Antibody Fv variants against a tetratricopeptide repeat protein

Target, a tetratricopeptide repeat protein: MLTQESTKLQAFAMEMKKGFDLLQEGQYEEALRALKPFIELMRQGGAPHIRLFVSYGIAQFRTGDMEGFLETYGAVKEMKTKNDEEERLKSNLDQLFETLMSELEKEQDHP

Starting Fv, numbered sequentially along each chain (heavy residues marked H:, light L:, target unprefixed): VH: QVQLQESGPGLVKPSETLSLTCTVSGFSVRFKLWHWVRQAPGKGLEWLGVILGKYFEKYNTPFTSRLTISVDTSKNQFSLKLSSVTAADTAVYYCARLAERRPTHWGQGTLVTVSS VL: EIVLTQSPDFQSVTPKEKVTITCRASQSVGSNLHWYQQKPDQSPKLLIKHASTLESGIPSRFSGSGSGTDFTLTINSLEAEDAATYYCQQSKSRPLTFGQGTKLEIK

All structures and effects described here are computed, by predicting each complex and assessing its interface, and none is measured.

Round 1 changes H:Leu52 to Ile in CDR-H2, and predicted binding is weaker than for the starting design. The leucine rests against target Leu104, whereas the variant cannot be placed reliably on the target. Isoleucine is equally large but branches closer to the backbone, so shape may matter at this hydrophobic contact. The starting design remains the current lead.

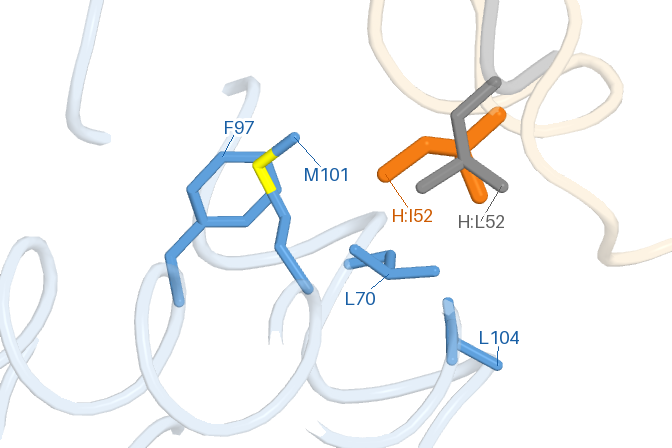
H:Leu52 to Ile, with the old side chain in gray, the new one in orange, and target Leu70, Phe97, Met101 and Leu104 in blue. The close-ups each come from a single predicted structure, whose polar contacts are dashed; the description keeps to bonds found in a majority of the models.

Round 2, H:Arg101 to Tyr in CDR-H3, scores below the current lead. The arginine lies along target Glu105 and forms a salt bridge with it. The variant's position is uncertain, but a neutral tyrosine cannot supply that charge pairing, which plausibly accounts for the decline.

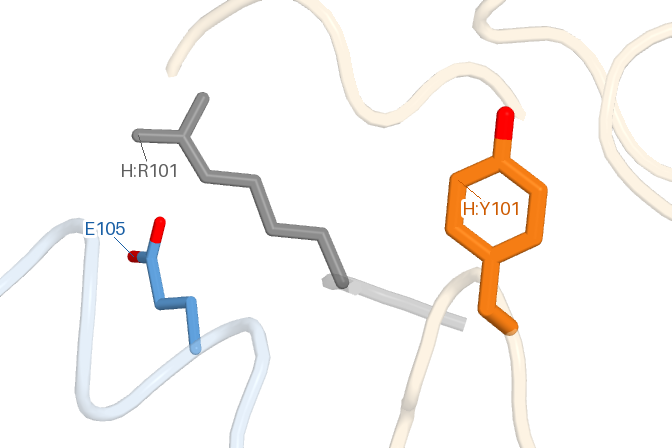
H:Arg101 to Tyr beside target Glu105, with the variant laid onto the earlier design's pose.

In round 3, H:Phe31 to Tyr in CDR-H1 lowers predicted affinity. The phenylalanine contacts a largely nonpolar patch formed by target Met66, Glu67, Leu70 and Leu104. An added hydroxyl may be hard to accommodate there, although the variant gives no dependable structure to confirm this.

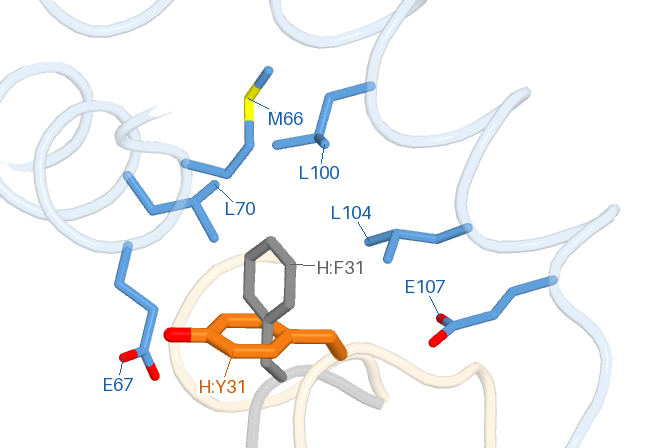
H:Phe31 to Tyr, superimposed on the earlier pose, near target Met66, Glu67, Leu70 and Leu104.

Round 4 pairs H:Phe27 to Leu with H:Tyr55 to Phe, and predicted binding weakens. In the current lead, H:Phe27 in CDR-H1 touches target Asp109, while H:Tyr55 in CDR-H2 lies against Leu70 and Glu71 and hydrogen-bonds to the latter. Phenylalanine lacks the hydroxyl for that bond, but the variant is not modelled with confidence and the two effects cannot be separated.

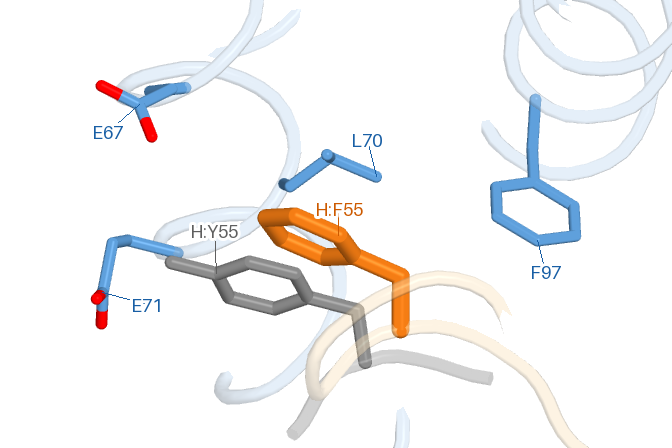
H:Tyr55 to Phe, overlaid on the earlier pose, with target Glu67, Leu70, Glu71 and Phe97.

Round 5 takes L:Arg94 to Tyr in CDR-L3, and predicted affinity is lower. Like H:Arg101, this arginine forms a salt bridge with target Glu105. No clear binding mode emerges for the variant, but together with round 2 the result suggests that Glu105 favors positive partners from both chains.

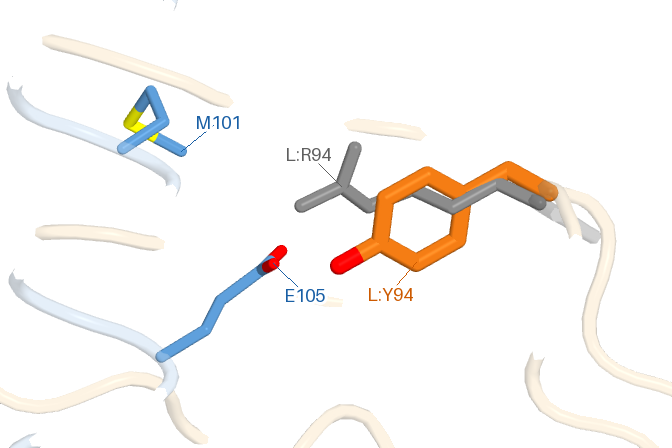
L:Arg94 to Tyr, placed on the earlier pose, with target Met101 and Glu105.

Round 6 changes H:Phe31 to Leu, and predicted binding is far stronger. Leucine keeps the contacts with target Met66 and Glu67 but gives up Leu70 and Leu104, and H:Tyr55 loses its hydrogen bond to Glu71. The contacts alone therefore do not explain the gain. Since leucine outperforms both phenylalanine and tyrosine, one inference is that a smaller aliphatic side chain fits this helical surface more easily than a rigid ring. This variant becomes the current lead.

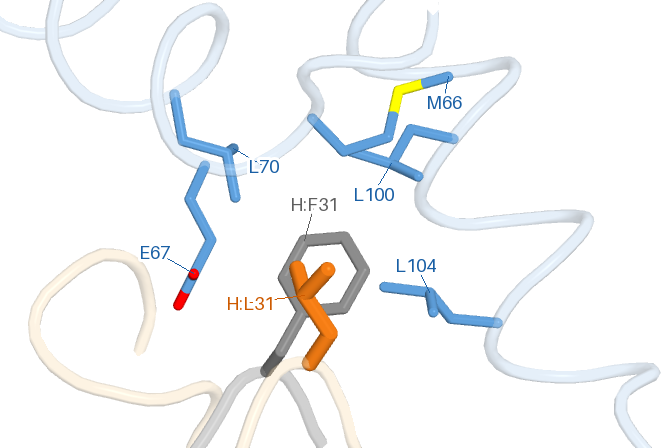
H:Phe31 to Leu with target Met66, Glu67, Leu70, Leu100 and Leu104.

Round 7 combines H:Phe27 to Glu with H:Arg97 to Asn and scores far below the current lead. Beforehand, H:Phe27 contacts Asp109 and His110 in the target's terminal loop, and H:Arg97 in CDR-H3 forms a salt bridge with Asp109. Neither replacement holds a lasting contact, and the Fv shifts. H:Lys32 loses its salt bridge to Glu107, H:Glu100 loses its backbone hydrogen bond to Glu105, H:Arg101 moves its packing from Glu105 to Lys106, and H:Arg102 reaches Asp109. Removing a positive charge and adding a negative one probably suits this acidic loop poorly, though each substitution's share is unknown.

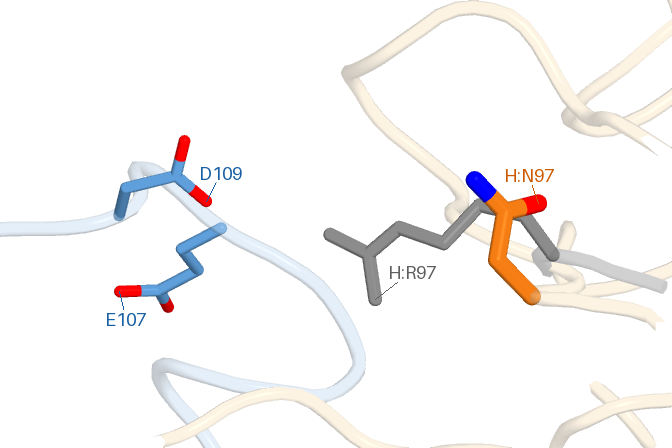
H:Arg97 to Asn with target Glu107 and Asp109.

In round 8, H:Leu33 to Tyr in CDR-H1 gives much lower predicted affinity. The leucine sits against Leu104 and Glu105, near the end of a target helix. A bulky phenol ring may not fit there, but the modelled complex is too uncertain to show it.

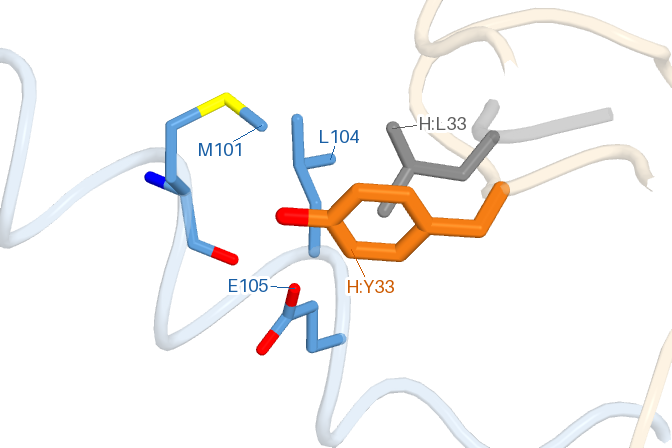
H:Leu33 to Tyr, superimposed on the earlier pose, with target Met101, Leu104 and Glu105.

Round 9 converts H:Arg30 to Lys, also in CDR-H1, and predicted binding is weaker. The arginine forms a salt bridge with target Glu67, while the lysine makes no persistent contact. Positive charge alone appears insufficient, perhaps because the pairing needs arginine's longer reach and broader hydrogen-bonding group.

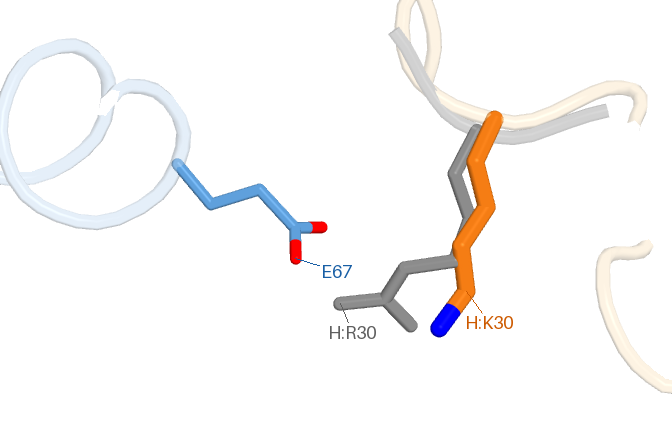
H:Arg30 to Lys with target Glu67.

Round 10 introduces H:Lys32 to Gln together with L:Arg94 to Tyr, and predicted affinity is far lower. H:Lys32 in CDR-H1 lies against target Glu107 and pairs with its charge, while L:Arg94 pairs with Glu105. Both replacements are neutral, and the variant has no trustworthy placement. The light-chain substitution is already unfavorable alone in round 5, so the cost of losing the lysine is unresolved.

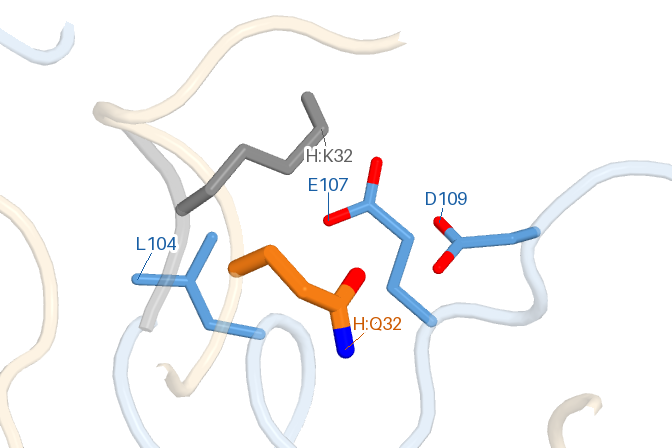
H:Lys32 to Gln, overlaid on the earlier pose, with target Leu104, Glu107 and Asp109.

Round 11, H:Leu33 to Val, scores below the current lead. Valine still touches target Glu105 but contacts Met101 in place of Leu104. H:Tyr55 gains a hydrogen bond to Glu67 and L:Arg94 a salt bridge to Glu98. However, the H:Lys32 salt bridge to Glu107 disappears, as do the H:Glu100 backbone bond and H:Arg101 packing at Glu105. With both tyrosine and valine disfavored, leucine seems to have the size and shape that keep these surrounding contacts aligned.

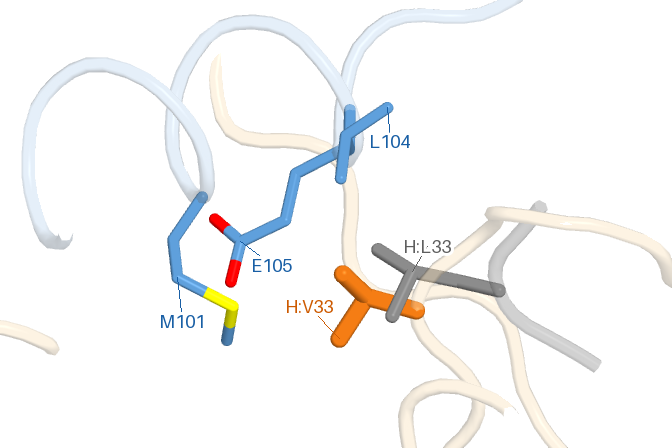
H:Leu33 to Val with target Met101, Leu104 and Glu105.

Round 12 joins H:Tyr55 to Phe with L:Arg94 to Met, and predicted binding is much weaker. In the current lead, the tyrosine lies against target Leu70 and Glu71, and the arginine pairs with Glu105. The new contacts cannot be assigned reliably. Methionine keeps much of arginine's length without its charge, which fits a need for that salt bridge, but the missing tyrosine hydroxyl may also contribute.

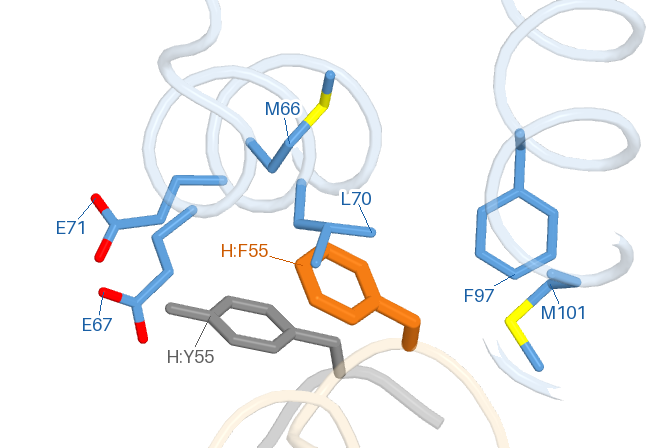
H:Tyr55 to Phe, placed on the earlier pose, with target residues including Glu67, Leu70, Glu71 and Phe97.

In round 13, H:Phe56 to Trp in CDR-H2 gives higher predicted affinity. Both side chains contact target Phe97 and Met101. With the partners unchanged, the likely explanation is that the larger indole ring covers this hydrophobic helix face more fully. The substitution joins H:Leu31 in the current lead.

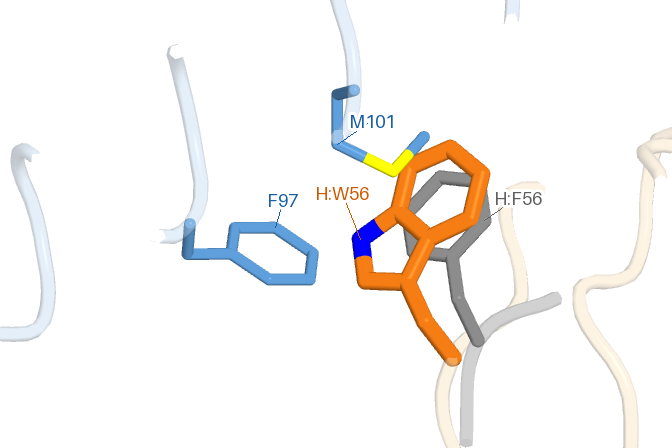
H:Phe56 to Trp with target Phe97 and Met101.

Round 14 makes two substitutions, H:Gly53 to Gln in CDR-H2 and H:Ala99 to Val in CDR-H3, and scores above the current lead. The glycine has no stable target contact, whereas glutamine hydrogen-bonds to Glu67. The alanine only grazes Glu105 and Glu107, whereas valine settles against Glu107. Nearby, H:Arg97 exchanges a salt bridge with Glu107 for a hydrogen bond to its backbone, and H:Glu100 gains contact with Lys106, while H:Tyr55 loses contact with Glu67. Both larger side chains may fill unused space, but neither can be credited alone. The pair is carried forward.

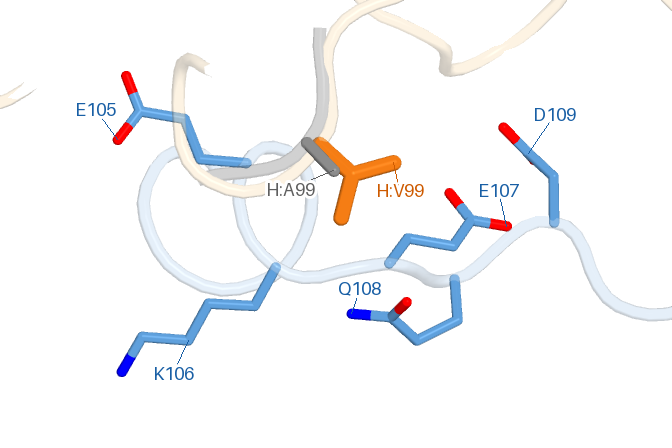
H:Ala99 to Val with target residues Glu105 through Asp109.

Round 15 changes H:Val99 to Leu, and predicted affinity is essentially unchanged. Leucine contacts target Lys106 and Gln108 instead of Glu107, and H:Arg97 returns from the backbone hydrogen bond to a salt bridge with Glu107. The two arrangements appear roughly equivalent, suggesting some tolerance where the target's helix gives way to loop. The current lead keeps valine.

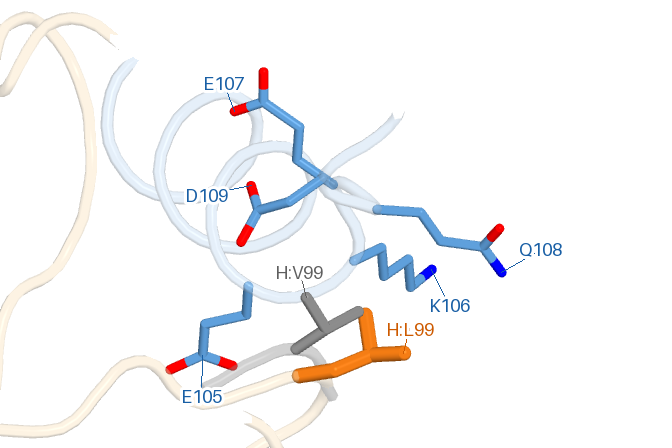
H:Val99 to Leu with target residues Glu105 through Asp109.

Round 16 couples H:Trp56 to Phe with H:Glu100 to Thr, and predicted binding is far weaker. Phenylalanine retains the contacts with target Phe97 and Met101. In CDR-H3, the glutamate makes a backbone-to-backbone hydrogen bond with Glu105, lies against Lys106 and hydrogen-bonds to Gln108, while threonine merely brushes Glu105 and Lys106. H:Lys32 loses its salt bridge to Glu107, H:Arg97 trades its bond to the Glu107 backbone for a salt bridge, and H:Arg101 packing moves from Glu105 to Lys106. Undoing round 13 probably explains part of the decline, and the shorter, branched threonine may add to it by loosening CDR-H3. Neither substitution is kept.

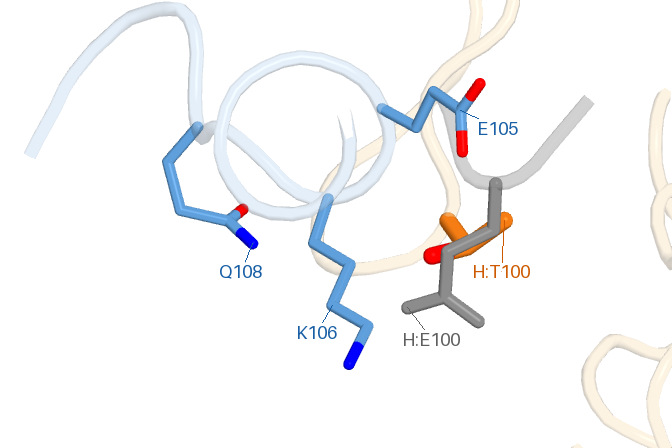
H:Glu100 to Thr with target Glu105, Lys106 and Gln108.

The best design overall is that of round 14, which carries H:Phe31 to Leu, H:Gly53 to Gln, H:Phe56 to Trp and H:Ala99 to Val. Its predicted affinity is far higher than that of the starting design, and its interface is modelled with confidence.

Final sequence: VH: QVQLQESGPGLVKPSETLSLTCTVSGFSVRLKLWHWVRQAPGKGLEWLGVILQKYWEKYNTPFTSRLTISVDTSKNQFSLKLSSVTAADTAVYYCARLVERRPTHWGQGTLVTVSS VL: EIVLTQSPDFQSVTPKEKVTITCRASQSVGSNLHWYQQKPDQSPKLLIKHASTLESGIPSRFSGSGSGTDFTLTINSLEAEDAATYYCQQSKSRPLTFGQGTKLEIK

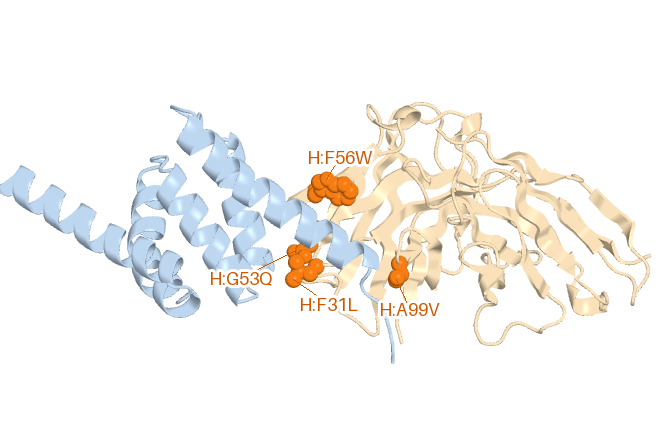
The whole final complex, with the target in pale blue, the binder in pale orange and the side chains that differ from the start as orange spheres.

The predictions favor a binder that meets this target's acidic residues with positive side chains: H:Arg30 at Glu67, H:Lys32 at Glu107, H:Arg97 at Asp109, and both H:Arg101 and L:Arg94 at Glu105. Single substitutions support the arginines facing Glu67 and Glu105, while the evidence for H:Lys32 and H:Arg97 comes from paired changes. H:Lys54 also pairs with Glu71 but is untested. Hydrogen bonds from H:Gln53, H:Tyr55 and H:Glu100 complete the polar network, although their separate contributions are not established.

On the target's helices, the predictions favor closely fitted hydrophobic side chains: leucine at H:31, H:33 and H:52, and the larger tryptophan at H:56 against Phe97 and Met101. Either valine or leucine serves at H:99. The predictions disfavor aromatic rings at H:31 and H:33, branching near the backbone at H:33 and H:52, lysine in place of H:Arg30, and substitutions that remove the positive charges facing the target's acidic stretch from Glu105 to Asp109.